The target is a protein of peptidase inhibitor family I36 from the Terrabacteria group, with the sequence: MNGILKKAVVGASMLAGIGIGLAAPAGASFSECDASRVCMWGNNDYNWLIGERASGGGLVNLTGDGNNQMDSWGNRTTRNAAGYGSTGGGGDCQTFQAGERDDNVASWNSDEVTSWKTNGGC

The starting binder is a nanobody, numbered sequentially along its chain: QVQLVESGGGLVQPGGSLRLSCAASGFTSSIFAMGWYRQAPGKQRELVARFKTSGKTFYADSVKGRFTISGDNAKNTVYLQMNSLKPEDTAVYYCNALARDEEDPGRFDNYWGQGTQVTVSS

Modelled complex:
């Protein structure tokens, strides 16, 4: 098992923002979603990253531990994306609107995403 | 078999330091991110620090400037250096790894360690 971490964090990134100690809301981990990515988290407030994809990806199923876990999402791309309640794009669809985020999806959409795409909305 | 084994927890007085380690083994898929979460009694597990293979690091605001995440690729190990510890840092600290399945690119698997107790009290 090589390369679990490609680079030690000894570099400059550990010093960014040092000394400011700003109080932030729970879930200040939205910044974990890289620019130009669509991200899903398994808890509210962007807590527990479960998926991250570039725009333009076709429909894929979630078959691992993140399946049916999404409670928050963010779309840092210029295209809509979508999550679906069943495999293969089945079931209810929720659009992850370009440039938007949701820190606590409505209860009817909570823990529902089983497949998703990043090449368009519903 | 994938394993994440935490160590380095213990009892420390306020203002003290601890260094947590998480040794990873058995991964056959690509590690996307590793990090530390913590859970205090009666609370939800929360992100403390995360290191992504892109080189980016992320810290909860409550620990910025006091905690540093780093890694050692040769040992497949991630570390959390915790300085200036406060009683509110008391929790079980869990190592987490997010891996992407090369054969099912929509699948992201979360792996959790067993946790290591950190207690900050006089």
């Amino acid at each position: 098992m090589n390369g679990i971490l490609k680079k030690a964090v000894v570099g400059a990134s550990m010093l960014a923002g040092i000394g400011i100690g700003l109080a932030a809301p729970a879930g200040a981990s939205f910044s974990e979603c890289d620019a130009s990515r669509v991200c899903m988290w398994g808890n509210n407030d962007y807590n527990w990253l479960i998926g991250e994809r570039a725009s333009g990806g076709g429909l894929v199923n979630l078959t691992g531990d993140g399946n049916n876990q999404m409670d928050s999402w963010g779309n840092r791309t210029t295209r809509n994306a979508a999550g679906y309640g069943s495999t293969g794009g089945g079931g209810d669809c929720q659009t992850f609107q370009a440039g938007e985020r949701d820190d606590n999806v409505a209860s009817w959409n909570s823990d529902e995403v089983t497949s998703w795409k990043t090449n368009g909305g519903c | 078999q994938v394993q994440l084994v935490e160590s380095g927890g213990g009892l420390v007085q306020p203002g003290g330091s601890l260094r947590l380690s998480c040794a990873a083994s058995g991964f056959t898929s690509s590690i996307f991110a590793m990090g530390w979460y913590r859970q205090a009694p009666g609370k939800q597990r929360e992100l403390v620090a995360r290191f992504k293979t892109s080189g980016k690091t992320f810290y909860a605001d409550s620990v910025k400037g006091r905690f540093t995440i780093s890694g050692d690729n040769a040992k497949n190990t991630v570390y959390l250096q915790m300085n200036s510890l406060k009683p509110e840092d008391t929790a079980v600290y869990y190592c987490n790894a997010l891996a992407r399945d090369e054969e099912d690119p929509g699948r992201f698997d979360n792996y959790w360690g067993q946790g290591t107790q950190v207690t900050v009290s006089s």

All structures and binding outcomes described here are computed predictions, with no measurements behind them.

The first design puts tyrosine in place of both Phe51 and Asn110 of the binder, which is predicted to weaken affinity. Phe51 has no steady contact, whereas Asn110, in CDR3, lies against the target's Trp48 and hydrogen-bonds to it. The variant cannot be placed reliably on the target, so crowding by the larger ring at 110 is only a conjecture. The starting binder remains the parent sequence.

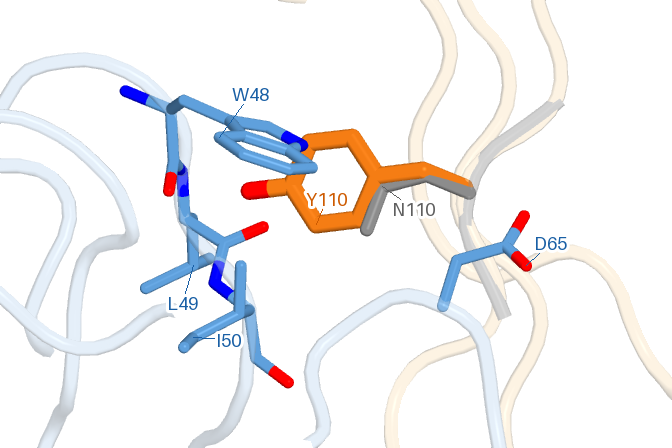
Tyrosine in place of Asn110 is overlaid near target Trp48 and Asp65, with the old side chain gray, the new orange and target residues blue. Each close-up shows one of several predicted models, with close polar atoms joined by dashes; the discussion ignores those that don't recur across predictions.

With phenylalanine in place of Ser29 and tyrosine in place of Phe32, the parent sequence is expected to be far outperformed. In CDR1, Tyr32 keeps the packing against target Glu52 and adds a hydrogen bond, as suits a hydroxyl beside a carboxylate. Position 29, previously free, now grazes target Thr63. The binder also shifts, and its Gly106, Arg107 and Phe108 gain contacts with target Trp116, Val60 and Thr63, respectively, which may explain much of the benefit. Both swaps are carried forward.

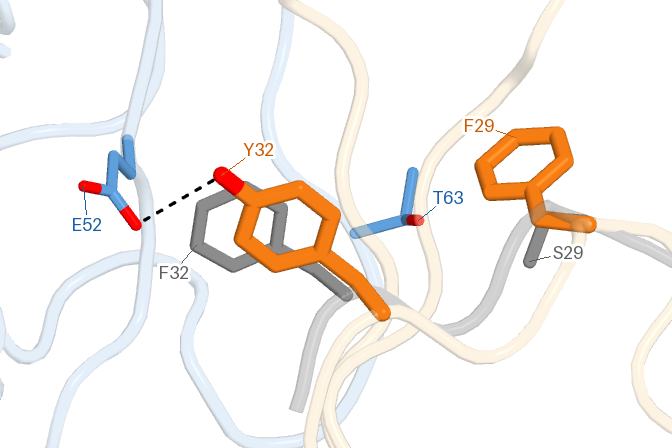
Tyrosine in place of Phe32 and phenylalanine in place of Ser29 are overlaid near target Glu52 and Thr63.

Where arginine stands in place of Lys56 and glutamate in place of Arg100, modelled affinity climbs. Arg56 retains the salt bridge to target Asp34 and, with more hydrogen-bond donors than lysine, also engages the backbone of target Ser31. Glu100 only brushes target Glu52, where Arg100 had no steady contact. Elsewhere, the backbone of binder Pro105 bonds to target Arg53, while Arg107 leaves target Val60. Both swaps join the parent sequence.

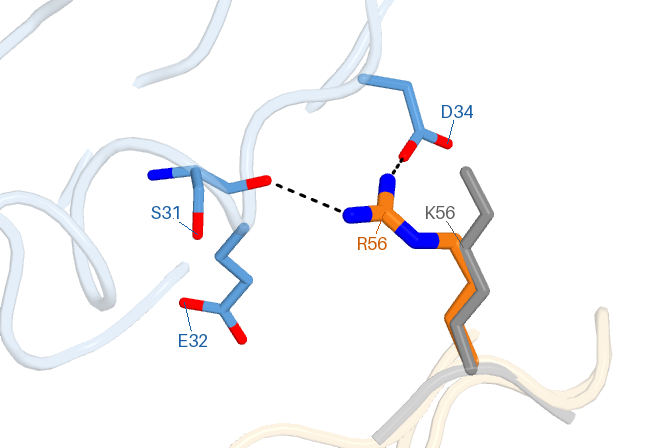
Arginine in place of Lys56 is shown with target Ser31, Glu32 and Asp34.

The computed affinity conferred by glycine in place of Glu100 and tryptophan in place of Asn110 trails far behind that of the parent sequence. Glu100 hardly meets the target, but Asn110 by now bonds to target Trp48 and the backbones of Leu49 and Asp65. No dependable pose emerges, as with tyrosine at 110. This suggests little room for a large ring there, although glycine may also loosen the loop.

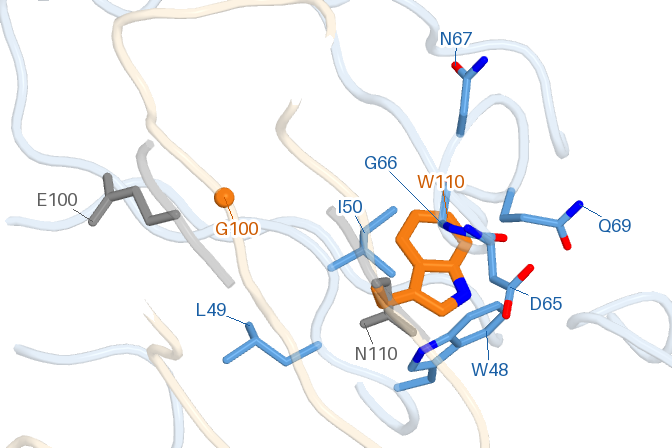
Tryptophan in place of Asn110 and glycine in place of Glu100 are overlaid with target Trp48, Leu49 and Asp65.

Following the introduction of phenylalanine in place of Tyr32 and glycine in place of Asp109, the nanobody is predicted to bind about as strongly as before. Phe32 still rests on target Glu52 without the hydrogen bond, and Gly109 gives up the aspartate's bond and most of its packing with target Thr63. New packing of binder Phe29 on that threonine, and of Leu47 on target Gly27, may compensate. Neither swap is kept.

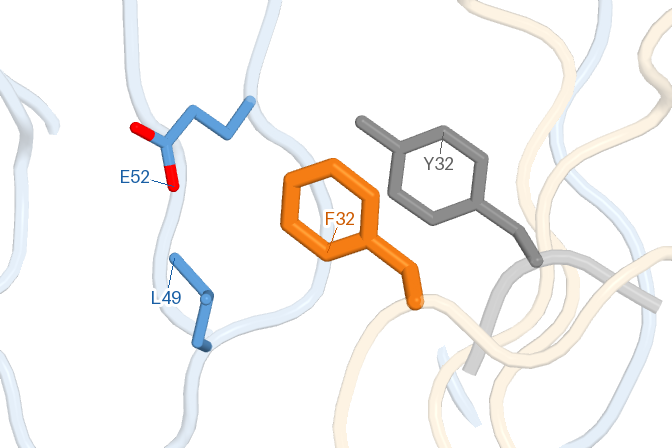
Phenylalanine in place of Tyr32 is shown with target Leu49 and Glu52.

For phenylalanine in place of Met34 and glutamate in place of Asp109, the predicted binding outlook is positive. Neither residue at 34 contacts the target steadily, and the longer Glu109 stays against target Thr63 but loses the hydrogen bond. Binder Arg50 and Arg107 gain packing on target Glu32 and Val60, respectively, while Arg56 loses its bond to target Ser31. The swapped residues' own contacts do not explain the gain. This design becomes the parent sequence.

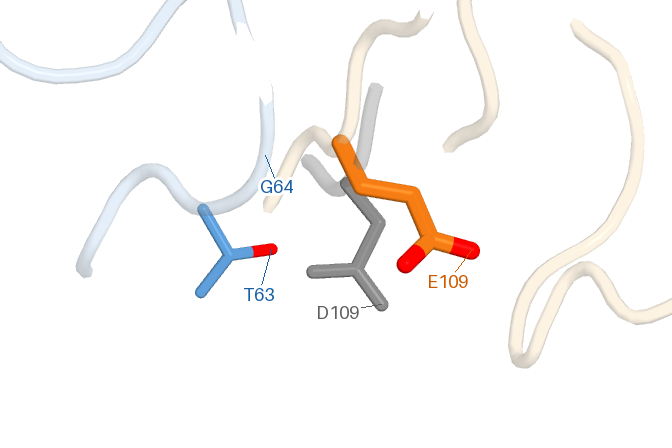
Glutamate in place of Asp109 is shown with target Thr63 and Gly64.

Glycine in place of Arg50, together with isoleucine in place of Phe108, weakens predicted affinity. Arg50 forms a salt bridge with target Glu32 and leans on target Leu49; glycine does neither. The Phe108 ring covers target Gly51, Glu52, Leu62 and Trp116, of which the smaller isoleucine retains only Leu62, though its backbone bond to target Thr63 survives. The binder shifts, and either loss could be responsible.

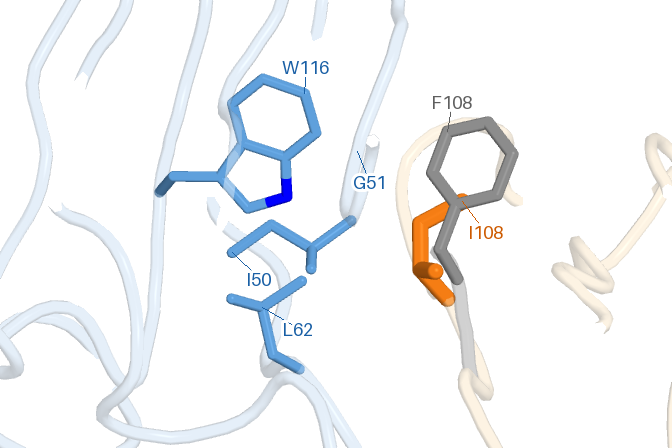
Isoleucine in place of Phe108 is overlaid near target Gly51, Leu62 and Trp116.

If histidine goes in place of Glu100 and tryptophan in place of Gly106, the parent sequence is expected to remain much the better binder. His100 skims target Glu52 just as glutamate does. Trp106, however, loses glycine's backbone hydrogen bond to target Trp116 and only grazes target Val60 and Asn61 in an altered pose. Lacking a side chain, glycine plausibly allows a close approach that tryptophan prevents.

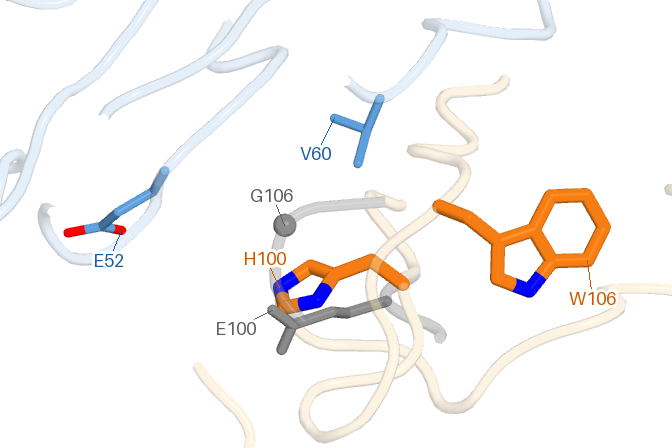
Tryptophan in place of Gly106 and histidine in place of Glu100 are overlaid with target Glu52 and Val60.

Where asparagine is put in place of Leu98 and glutamine in place of Glu100, modelled affinity falls steeply. Leu98, in CDR3, sits against the target's hydrophobic Leu49 and Ile50. Asparagine trades that packing for a hydrogen bond to the Leu49 backbone, probably a poor return for burying a polar amide. Contact at binder position 100 remains marginal, though the lost charge could also matter.

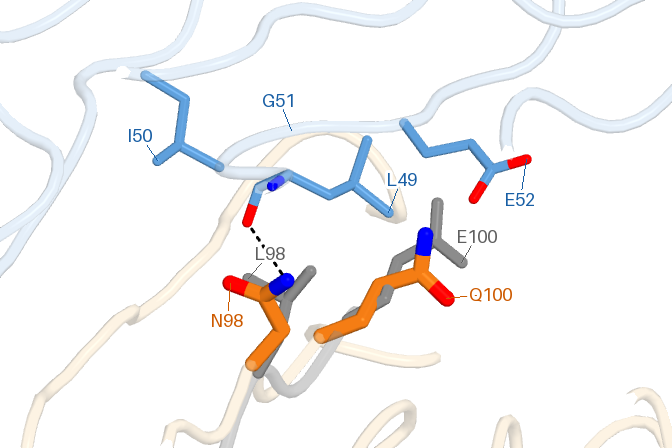
Asparagine in place of Leu98 and glutamine in place of Glu100 are shown with target Leu49, Ile50 and Glu52.

The predicted affinity conferred by serine in place of Glu109 and proline in place of Asn110 roughly equals that of the parent sequence. Serine replaces packing on target Thr63 with a hydrogen bond. Proline forfeits the asparagine's hydrogen bonds but nestles against target Trp48, Asp65 and Gly66, suggesting that a compact fit can stand in for them. The parent sequence is retained.

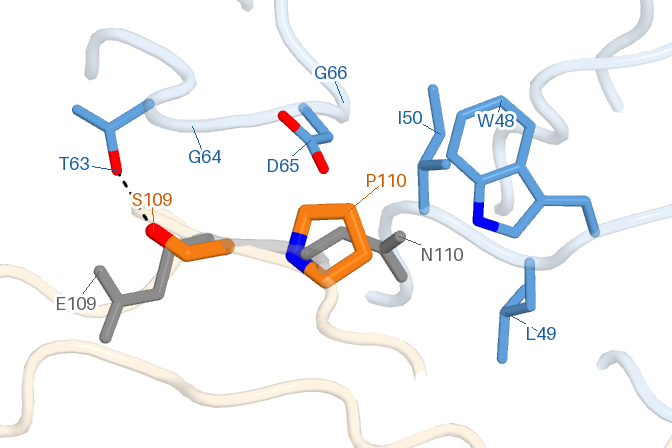
Proline in place of Asn110 and serine in place of Glu109 are shown with target Trp48, Thr63, Asp65 and Gly66.

With phenylalanine in place of Tyr32 and tyrosine in place of Phe108, the nanobody is computed to bind more weakly. Position 32 again loses its hydrogen bond to target Glu52. Tyr108 adds bonds to the backbone of that glutamate and to target Thr63, but no longer packs against target Leu62. Since Phe32 was tolerated alongside Gly109, the hydroxyl at 108 may be at fault, although neither swap is tested alone.

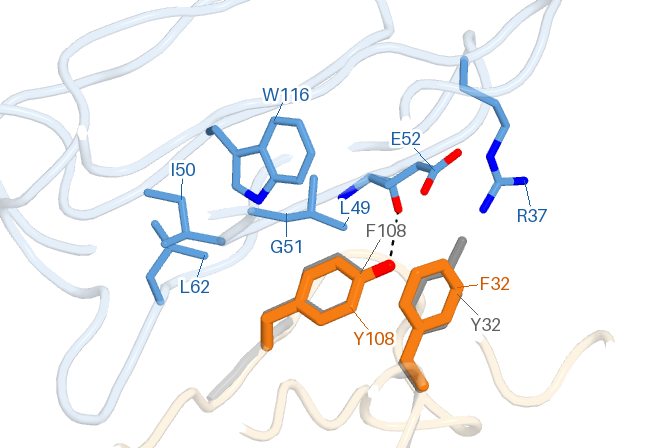
Tyrosine in place of Phe108 and phenylalanine in place of Tyr32 are shown with target Glu52, Leu62 and Trp116.

For leucine in place of Arg50 and arginine in place of Phe108, the modelled binding outlook is strongly negative. Leucine still touches target Glu32 but cannot form a salt bridge. Arg108 loses both the ring's packing and the backbone bond to target Thr63, making only glancing contact with target Arg53 and Leu62 as the binder moves. Charge thus seems to be removed where it has a partner and added where a nonpolar surface fits better.

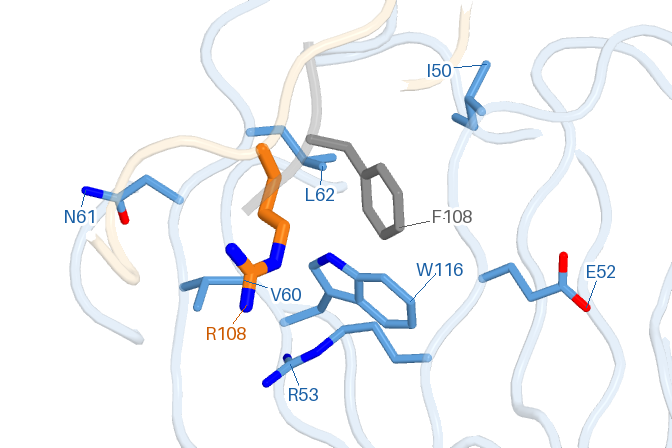
Arginine in place of Phe108 is shown with target Arg53, Leu62 and Trp116.

Methionine in place of Phe58, combined with valine in place of Arg107, greatly weakens predicted affinity. Both positions keep their partners, 58 against target Ser31 and Glu32 and 107 against target Val60. Binder Tyr37 lets go of target Asn47, but it also does so in the tolerated Pro110 design. The contacts therefore leave this large decline unexplained.

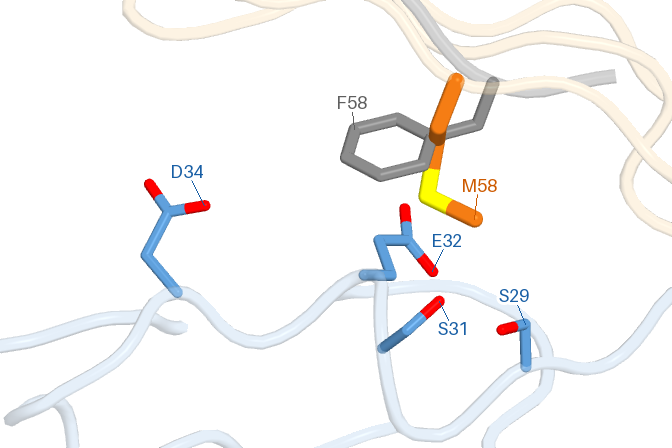
Methionine in place of Phe58 is shown with target Ser31 and Glu32.

If glycine goes in place of Asn110 and arginine in place of Tyr111, the parent sequence is expected to be roughly matched. Gly110 keeps the backbone bond to target Asp65 while losing target Trp48 and Leu49. Arg111 exchanges the tyrosine's packing on target Gly64 for a salt bridge to that same aspartate, which may offset the loss. Neither swap is carried forward.

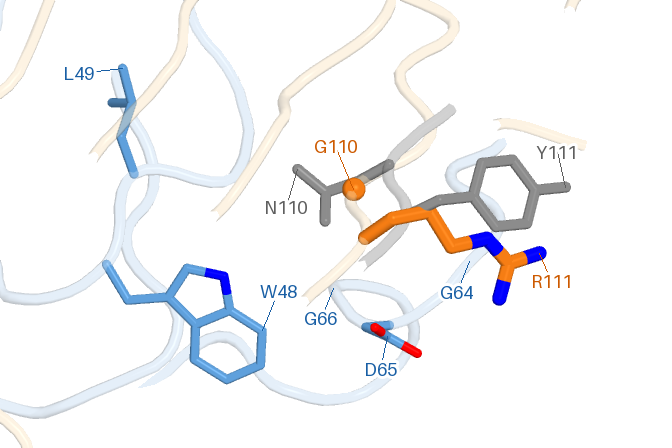
Glycine in place of Asn110 and arginine in place of Tyr111 are shown with target Trp48, Gly64 and Asp65.

Where histidine stands in place of Asn96 and leucine in place of Gly106, computed affinity drops sharply. Asn96 scarcely reaches target Trp48 and Leu49, whereas histidine hydrogen-bonds to both. The backbone at 106, however, switches from target Trp116 to Asn61, the pose changes, and binder Pro105 loses its bond to target Arg53. As with tryptophan, a bulky residue at 106 may displace the loop at a cost that new bonds do not repay.

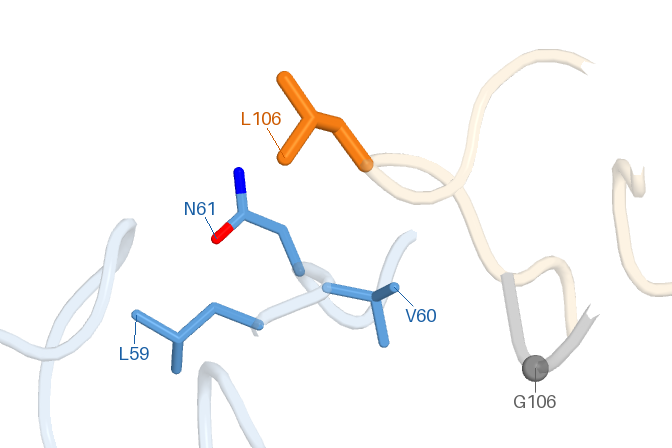
Leucine in place of Gly106 is overlaid near target Leu59, Val60 and Asn61.

The predicted affinity conferred by glutamate in place of Arg50 and valine in place of Leu98 falls far short of that of the parent sequence. No trustworthy pose is found, so any explanation rests on the old contacts. Glutamate would face target Glu32 with a like charge where there was a salt bridge, and the shorter valine might not reach target Leu49 and Ile50.

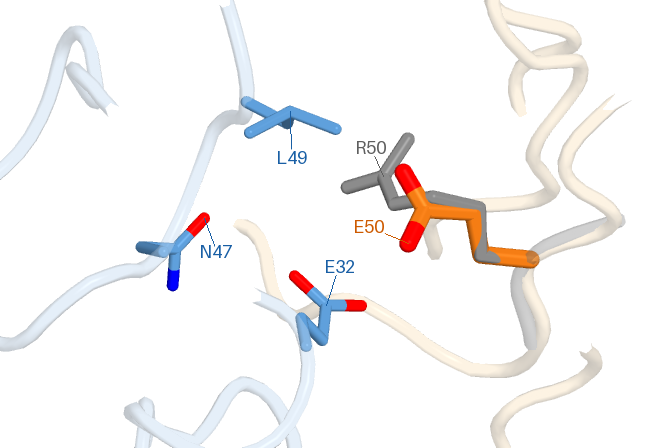
Glutamate in place of Arg50 is overlaid near target Glu32, Asn47 and Leu49.

The best design overall carries Phe29, Tyr32, Phe34, Arg56, Glu100 and Glu109. It has a confidently modelled interface and is predicted to bind far better than the starting nanobody. Its sequence is: QVQLVESGGGLVQPGGSLRLSCAASGFTFSIYAFGWYRQAPGKQRELVARFKTSGRTFYADSVKGRFTISGDNAKNTVYLQMNSLKPEDTAVYYCNALAEDEEDPGRFENYWGQGTQVTVSS

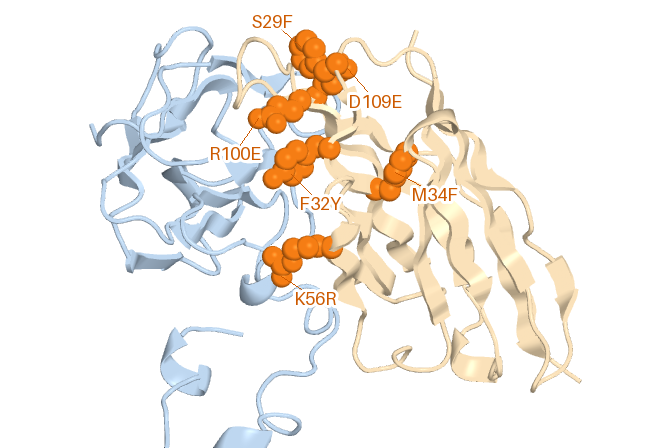
The whole complex is shown with the target pale blue, the binder pale orange and side chains that differ from the start as orange spheres.

The predictions favor a binder that meets the target's acidic Glu32, Asp34 and Glu52 with positive side chains from CDR2, here Arg50, Lys52 and Arg56, with Phe58 packed alongside. An aromatic residue at binder position 32 lies against target Glu52, and tyrosine adds a hydrogen bond that appears dispensable in some settings. In CDR3, they favor a hydrophobic Leu98 against target Leu49 and Ile50, a glycine at 106 whose backbone reaches target Trp116, and a nonpolar phenyl ring at 108 against target Leu62 and Trp116. Binder positions 109 to 111 are more permissive, provided that 110, beside target Trp48, stays compact.

The same predictions argue against removing or reversing the binder's charge at 50, making 98 polar, adding bulk at 106, replacing Phe108, putting a large aromatic at 110, or changing Phe58 and Arg107 together. Every design that replaces Glu100 also fares poorly, despite that residue's slight contact. Because all swaps come in pairs, these assignments remain inferences, but extra hydrogen bonds repeatedly fail to rescue predicted affinity when hydrophobic packing or the seating of CDR3 is lost.